Researcher: Trp40 is the residue that stands out on this target, a TPM domain-containing protein from Gammaproteobacteria. It sits on a helix beside Lys39, next to an exposed strand running from about Leu16 to Val21. The binder is a 68-residue minibinder that lays its helix 1 over Trp40 and its strand 5 along that target strand.
Target sequence: GEQQPGALEAKSGAQLAVLLVPTTGDDSIEEYAVRTFEKWKLGQKKVDDGVLLLVAKNDRTLRIEVGYGLEEAITDVQAGRIISEQITPQFRQGYFYGGIQAGVDSLVQLIDAEKNPD
Starting binder sequence: MPELEFIDENTIRIELEDENGKTVYVYMEKEGNIWVKYPEGLSDSLIAKALQIARENGITVVLKVVEQ

Co-folded model of the target and the binder:
Amino acid sequence: GEQQPGALEAKSGAQLAVLLVPTTGDDSIEEYAVRTFEKWKLGQKKVDDGVLLLVAKNDRTLRIEVGYGLEEAITDVQAGRIISEQITPQFRQGYFYGGIQAGVDSLVQLIDAEKNPD
Amino acid sequence: MPELEFIDENTIRIELEDENGKTVYVYMEKEGNIWVKYPEGLSDSLIAKALQIARENGITVVLKVVEQ
Repeated sequence: GEQQPGALEAKSGAQLAVLLVPTTGDDSIEEYAVRTFEKWKLGQKKVDDGVLLLVAKNDRTLRIEVGYGLEEAITDVQAGRIISEQITPQFRQGYFYGGIQAGVDSLVQLIDAEKNPD
Repeated sequence: MPELEFIDENTIRIELEDENGKTVYVYMEKEGNIWVKYPEGLSDSLIAKALQIARENGITVVLKVVEQ
């Protein structure tokens, strides 16, 4: 190993993934999000610093799934506010990818604040 | 040979192998301070590998996947 394990852990970047599907089918969006989180290995270690924005376009549903290590930085309340204030208003105006980008920008800001506190 | 290579200031390439041993390249473009890709046709295992390589290199990645 050419890398030092401690330095790698200290420098690890958070992972943010966005998954757009037409529908989650028979699964709830929550179950689909958990399965995606697991299969992409988001938040698998105790560090658990992954985030997933899952959008089921035809179902008109979306969910932000937050790894355990980021739960203090991205609370359920904050995730809900990102959806209601940043994503959904753009969707209502017909700006689907714009809404997704606004949600991504908000999530990145929270992740950056966790890594670089004022 | 590095699994992640900066092609230029705004583009990275991640080298992967699929389930058949065939080399697959994923290119990501910088949008602001994050790296973004709309990969079509990547398997779940390749997505997981790309995310792991980016994490190991300290890169925050927004991987946008569209299914169907």

Modeller: One caution applies throughout: the structures and the outcomes alike come from computation, and no assay has tested any of them. The starting design is the first reference, and each mutant is compared with the reference of its moment.

Researcher: Start near the binder's C-terminus, with Glu67Val. Glu67 follows strand 5, packs against the target's Leu19 and Val21, hydrogen-bonds to Tyr32 and pairs through its backbone with Leu20. What does valine do there?

Modeller: The replacement is predicted to be neutral, so the reference stays. Val67 keeps the backbone pairing with Leu20 and the contact with Val21, but the contacts with Leu19 and Tyr32 go. The pose shifts a little, and the binder's Arg55 now reaches Gln44. Perhaps a greasy side chain on a greasy patch makes up for the lost hydrogen bond.

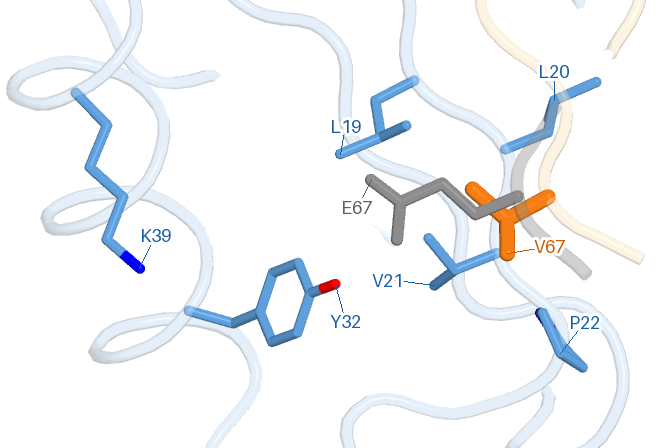
Glu67Val, with the old side chain in gray, the new one in orange and the target's Leu19, Leu20, Val21, Pro22, Tyr32 and Lys39 in blue. These views use one predicted model apiece and draw its polar contacts as dashes; the discussion ignores those that don't recur across predictions.

Researcher: Does a larger aliphatic side chain change that? Glu67Ile replaces the same glutamate, with the same contacts at stake.

Modeller: No clear effect is predicted here either, and the reference is unchanged. Ile67 behaves like the valine: it pairs with Leu20 through the backbone, touches Val21 and gives up Leu19 and Tyr32. The same trade of polarity for greasy contact probably applies.

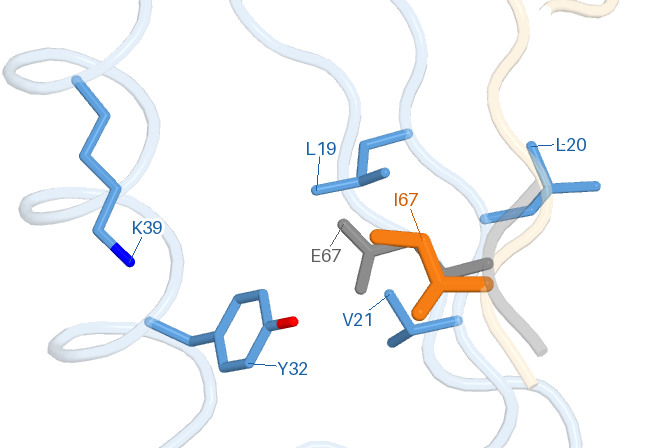
Glu67Ile, drawn with the target's Leu19, Leu20, Val21, Tyr32 and Lys39.

Researcher: Next door is Gln68, the binder's final residue, which only grazes the target's Pro22. What about Gln68Arg?

Modeller: By the score, this mutant is level with the reference, which stays. Arg68 finds no lasting partner on the target. A side chain at a chain end that had little contact to begin with likely has little to lose.

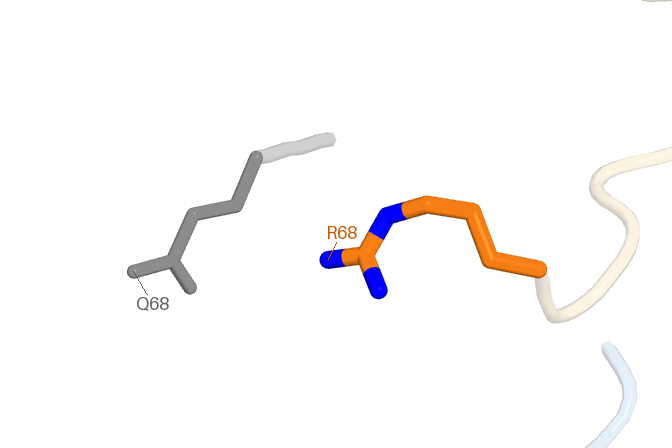
Gln68Arg, with the old binder laid onto the new pose and no target residue close enough to be drawn.

Researcher: Back to position 67 with an aromatic ring, then. Glu67Tyr again puts the Leu19, Val21 and Tyr32 contacts in play.

Modeller: The predicted effect is neutral, and the reference holds. Tyr67 retains Leu19, Val21 and the backbone pairing with Leu20, losing only the hydrogen bond to Tyr32. In the shifted pose, the binder's Asn33 gains hydrogen bonds to Gln101 and Asp105. The ring is probably large enough to cover both hydrophobic neighbors, yet that brings no predicted gain.

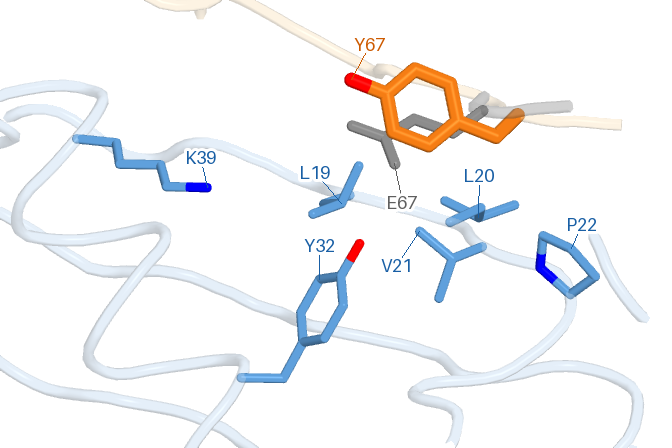
Glu67Tyr, drawn with the target's Leu19, Leu20, Val21, Pro22, Tyr32 and Lys39.

Researcher: Now the helix over Trp40. Ala48 is a small residue resting directly on that ring. What happens with Ala48Asp?

Modeller: This one is strongly deleterious in the prediction, and the reference stays. The model no longer settles on a binding pose it trusts, so there are no new contacts to read. The likely reason is that aspartate puts a negative charge, which prefers water, where a small nonpolar side chain had met an aromatic surface.

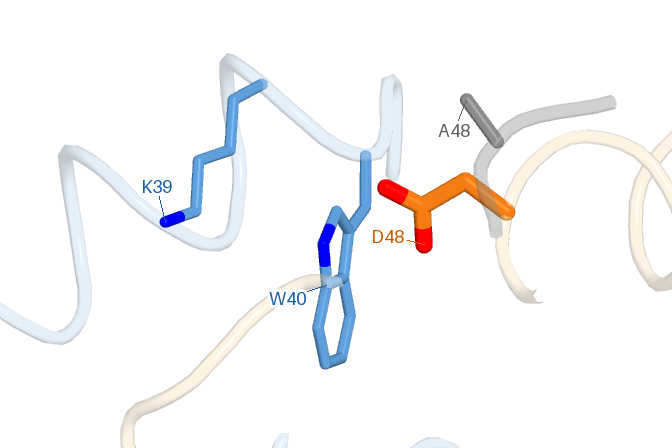
Ala48Asp, with the mutant laid onto the earlier design's pose beside the target's Lys39 and Trp40.

Researcher: On strand 5, Val62 packs against the target's Leu16, Val18 and Val104. Does Val62Ile, one carbon larger, fill that space better?

Modeller: It is expected neither to help nor to hurt, so the reference remains. Ile62 now pairs through its backbone with Leu16 and Val18, while Asn33 picks up a hydrogen bond to Asp105 as the pose shifts. Valine and isoleucine are both branched and greasy, which may be why the exchange is tolerated.

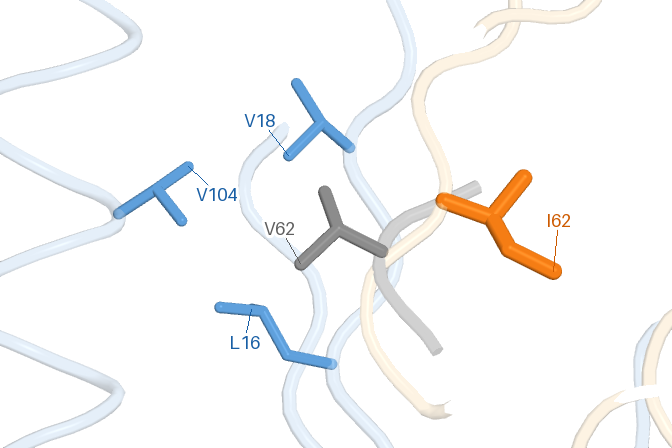
Val62Ile, drawn with the target's Leu16, Val18 and Val104.

Researcher: Two positions along the same strand is Lys64, which packs on Val18 and hydrogen-bonds to Gln101. Lys64Val would remove both the charge and that bond.

Modeller: The mutant is far superior by the score and becomes the new reference. Val64 packs on Leu19 and Trp40 and pairs through its backbone with Val18 and Leu20, a role Val65 held before. Leu63 and Val65 lose backbone pairings, while Thr60 gains one with Leu16. Asn33 now bonds to Gln101, and Arg55 packs on Gln44. It looks as though the strand has slid by one residue, placing a nonpolar side chain against Trp40 where a lysine would fit poorly.

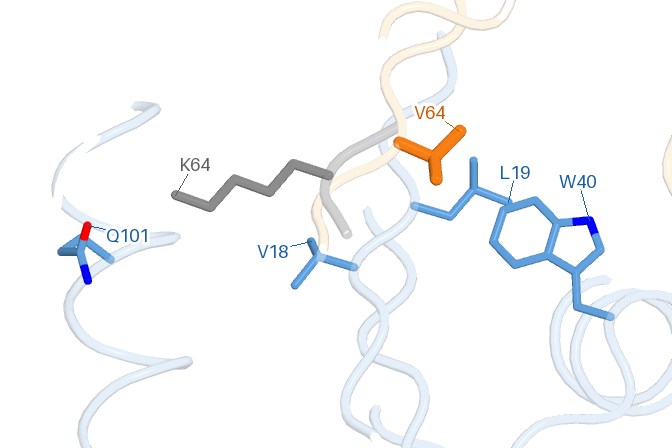
Lys64Val, drawn with the target's Val18, Leu19, Trp40 and Gln101.

Researcher: With Val64 in place, take Glu31 on strand 3, which just brushes Gln101. What does Glu31Val do?

Modeller: Nothing of note is predicted, and the Val64 design remains the reference. Val31 brushes Gln101 just as the glutamate did. With so slight a contact, neither charge nor greasiness probably counts for much here.

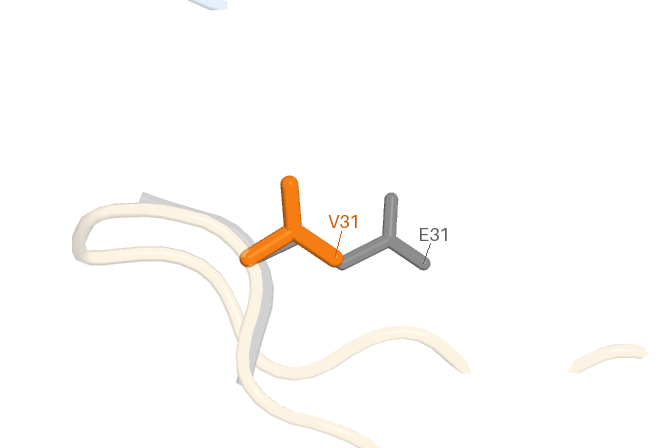
Glu31Val, with no target residue close enough to be drawn.

Researcher: Arg55, at the helix 1 end of the interface, packs on the target's Gln15 and Gln44. Consider Arg55His.

Modeller: The score puts it on a par with the reference, which is kept. His55 stays on Gln15, leaves Gln44, and uses its side chain to hydrogen-bond to the backbone of Gly13. One polar side chain seems able to stand in for another in this polar corner.

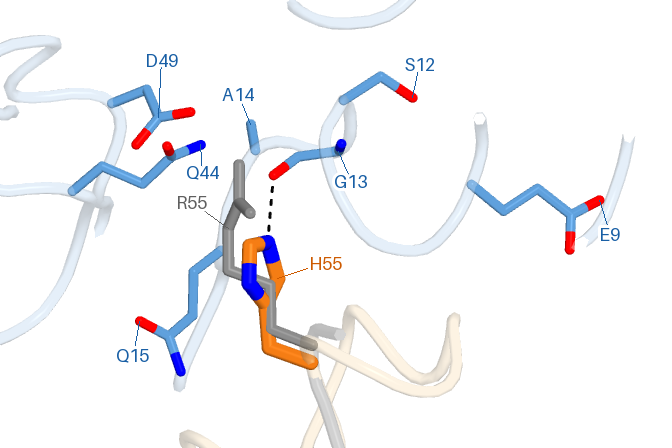
Arg55His, drawn with the target's Glu9, Ser12, Gly13, Ala14, Gln15, Gln44 and Asp49.

Researcher: Ile34 on strand 4 packs on Gln101 and Val104, on one of the target's helices. Ile34Leu keeps the size and only moves the branch.

Modeller: This replacement is predicted to be beneficial, and the Leu34 mutant becomes the reference. Leu34 touches the same two residues. Elsewhere, Asn33 now packs on Gln101 and Val66 on Pro22. Leucine's different shape may suit the helix better, but the contacts at position 34 do not show why.

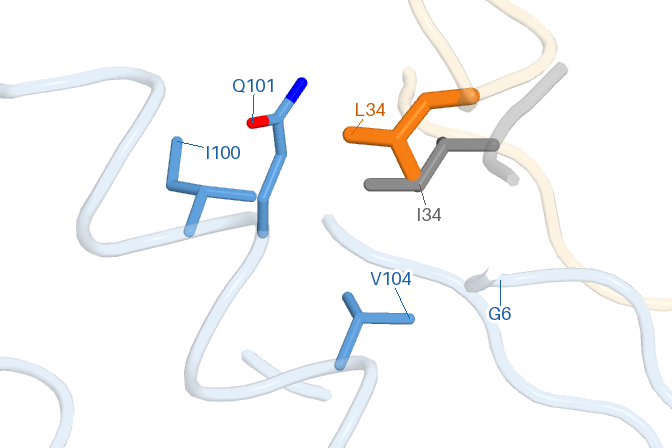
Ile34Leu, drawn with the target's Gly6, Ile100, Gln101 and Val104.

Researcher: At the start of strand 5, Val61 packs on the target's Leu8 and Leu16. How does Val61Pro fare?

Modeller: It is inferior by the score, so the reference stands. Pro61 keeps Leu16 and reaches Val104 but leaves Leu8. Next to it, Thr60 loses its backbone pairing with Leu16 and bonds to that residue's backbone through its side chain instead, and Asn33 trades its hydrogen bond to Gln101 for one to Asp105. Proline's rigid ring generally sits badly in a strand, which probably disturbs the local pairing.

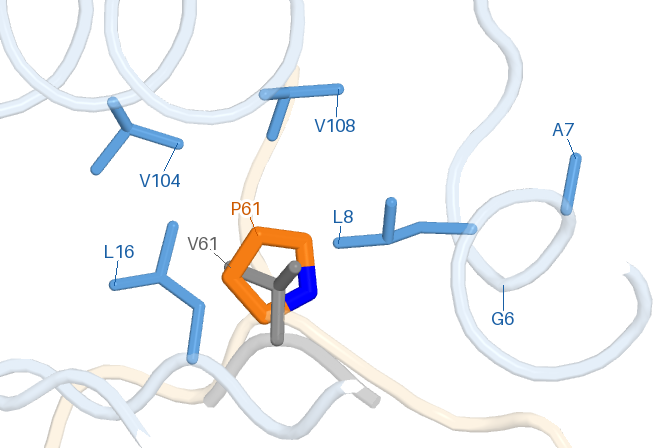
Val61Pro, drawn with the target's Gly6, Ala7, Leu8, Leu16, Val104 and Val108.

Researcher: Arg55 again. In the current reference it packs on Gln15 and Gln44, and its side chain hydrogen-bonds to the backbone of Gly43. Arg55Gln drops the charge.

Modeller: The prediction is indifferent to it, and the reference is retained. Gln55 still packs on Gln15 and bonds to the backbone of Gly13 rather than Gly43, while Asn33 stops packing on Gln101. As with histidine, a polar group appears to be enough, with no need for the full charge.

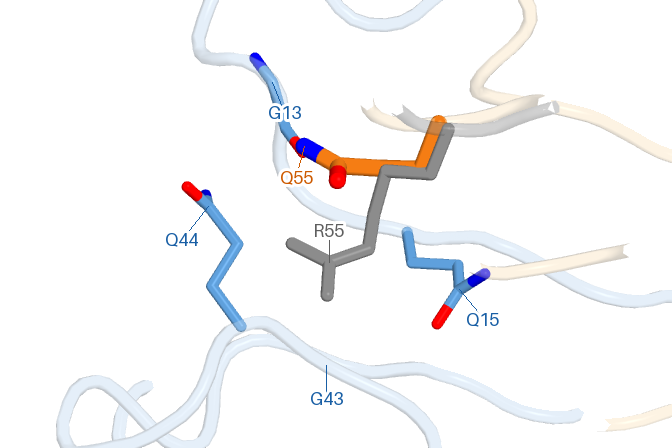
Arg55Gln, drawn with the target's Gly13, Gln15, Gly43 and Gln44.

Researcher: Val62 now pairs through its backbone with both Leu16 and Val18. What does Val62Pro do to that?

Modeller: The predicted effect is strongly negative, and the reference is unchanged. Pro62 packs on Leu16 and Val104, but both backbone pairings are gone. So are Thr60's pairing with Leu16, Leu51's backbone hydrogen bond to Gln15, and Asn33's packing on Gln101. Proline has no backbone NH to offer a partner strand, a likely reason for the damage.

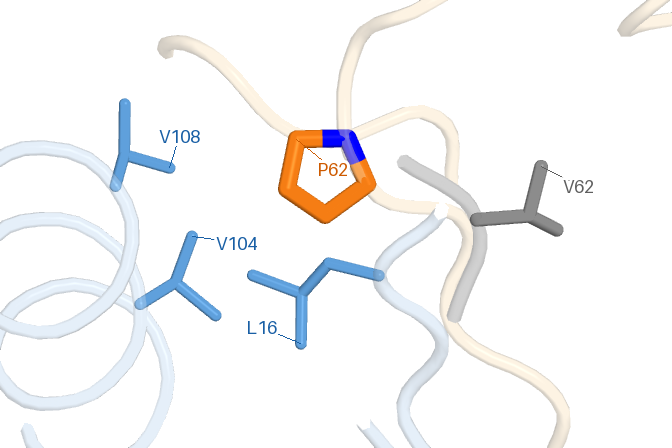
Val62Pro, drawn with the target's Leu16, Val104 and Val108.

Researcher: Now a residue away from the contacts: Lys30 on strand 3 has no steady partner on the target. Is Lys30Asn harmless?

Modeller: Far from it: the replacement is expected to hurt badly, and the reference stays. Asn30 makes no steady contact either. Asn33 leaves Gln101, Val61 leaves Leu8 and Val66 leaves Pro22, while Gln68 moves onto Pro22. Those losses are modest, and nothing at position 30 itself explains so large a drop.

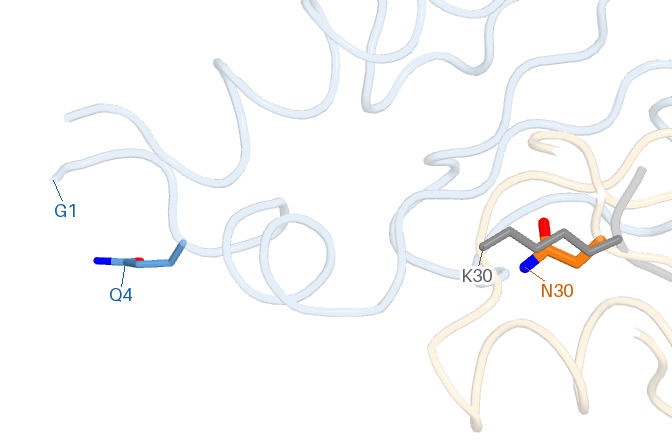
Lys30Asn, drawn with the target's Gly1 and Gln4.

Researcher: Tyr38, on strand 4, grazes the target's Tyr97. Does Tyr38His matter?

Modeller: Little change is predicted, so the reference is kept. His38 loses touch with Tyr97, and Asn33 again stops packing on Gln101. The original contact was probably too light for its loss to count.

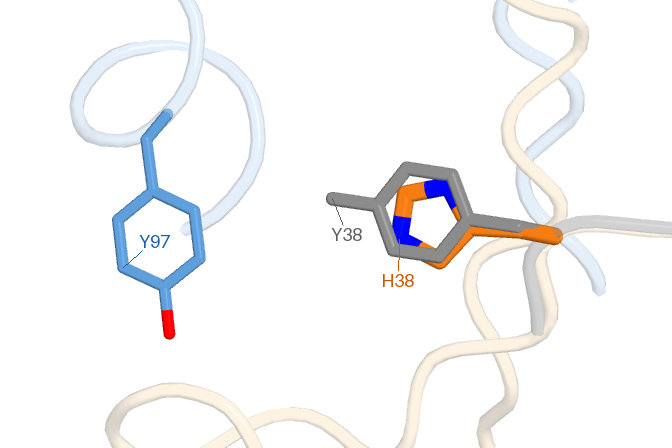
Tyr38His, drawn with the target's Tyr97.

Researcher: Beside it in a loop is the binder's Pro39, which has no steady contact with the target. Try Pro39Lys.

Modeller: That mutant is superior by the score and becomes the reference, now carrying Leu34, Lys39 and Val64. The binder's Lys39 does not settle on any target residue, so the interface offers no explanation for the gain.

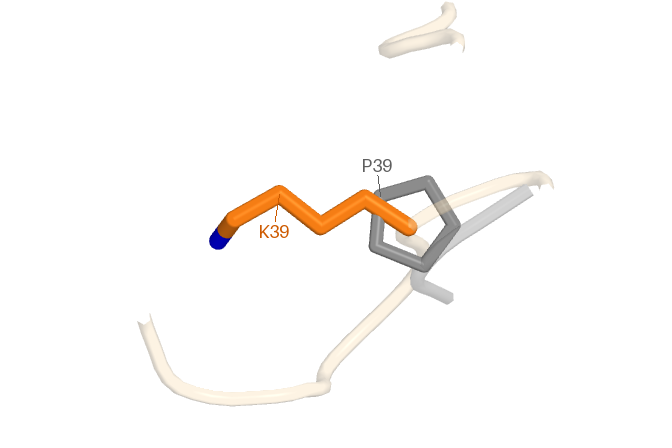
Pro39Lys, with no target residue close enough to be drawn.

Researcher: On helix 1, the binder's Asp44 packs on the target's Lys39 and Trp40, with a salt bridge to the lysine and a hydrogen bond to the tryptophan. Asp44Asn removes the charge.

Modeller: The two designs are predicted to be equivalent, and the reference remains. Asn44 keeps the packing and the hydrogen bond to Trp40 but loses the salt bridge, and Val61 drops its contact with Leu8. Asparagine is nearly the same size and still polar, which may preserve most of what the position offers.

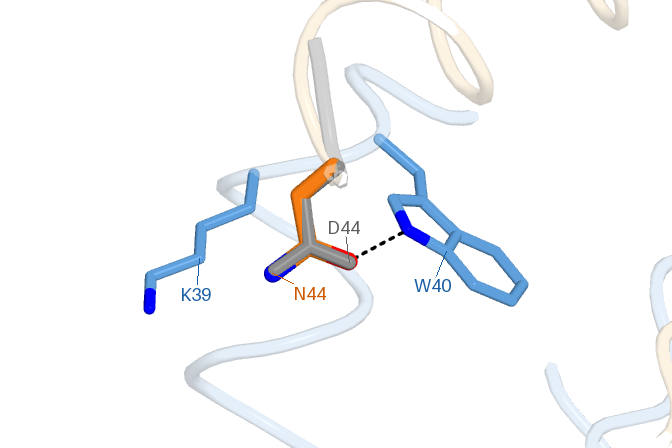
Asp44Asn, drawn with the target's Lys39 and Trp40.

Researcher: Val65 now barely meets Leu20. Would Val65Phe make better use of the spot?

Modeller: It is predicted to be deleterious, so the reference is kept. Phe65 does pack on Leu20, yet the added contact brings no benefit. The ring may simply be too bulky for this part of the strand.

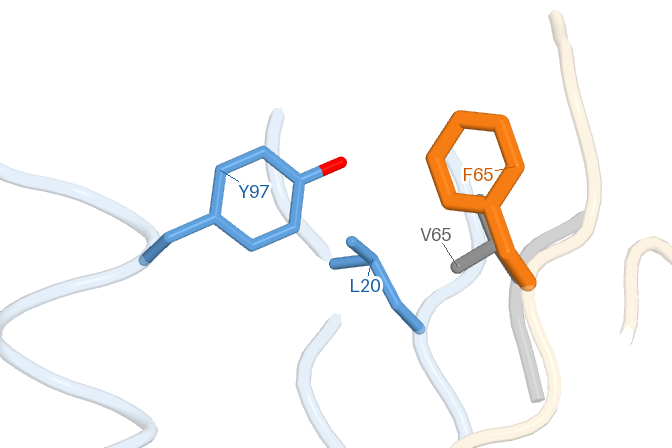
Val65Phe, drawn with the target's Leu20 and Tyr97.

Researcher: Which design stands at the end, and how does it compare with the start?

Modeller: The overall best carries Ile34Leu/Pro39Lys/Lys64Val and is predicted to be far superior to the starting design, with a confidently modelled interface.
Final binder sequence: MPELEFIDENTIRIELEDENGKTVYVYMEKEGNLWVKYKEGLSDSLIAKALQIARENGITVVLVVVEQ

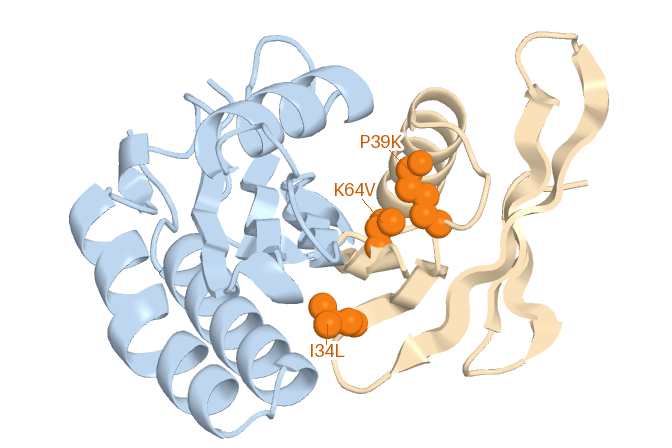
The whole final complex, with the target in pale blue, the binder in pale orange and the side chains that differ from the start as orange spheres.

Researcher: So what does this target want from a binder?

Modeller: The predictions favor a nonpolar surface over Trp40, with a strand paired alongside Leu16 to Leu20. In the final model, Ile47, Ala48, Leu51 and Val64 all pack on Trp40. Position 64 wants a greasy side chain such as valine rather than lysine, and position 48 should not carry aspartate's charge.

Strand 5 needs residues that pair comfortably. At position 62, valine and isoleucine score alike, while proline is strongly disfavored; it is also disfavored at 61. At 65, valine is preferred to phenylalanine. Position 34, facing Val104, favors leucine over isoleucine.

The rim is more forgiving. Position 44 accepts aspartate or asparagine beside the target's Lys39 and Trp40, so the salt bridge seems dispensable. Position 55 takes arginine, histidine or glutamine near Gln15, and 67 tolerates glutamate, valine, isoleucine or tyrosine.

Two preferences remain unexplained by contacts: keep lysine rather than asparagine at 30, and favor lysine over proline at 39. Above all, avoid proline in the pairing strand and charge against Trp40, and don't assume that a bigger side chain or an extra contact means stronger predicted binding.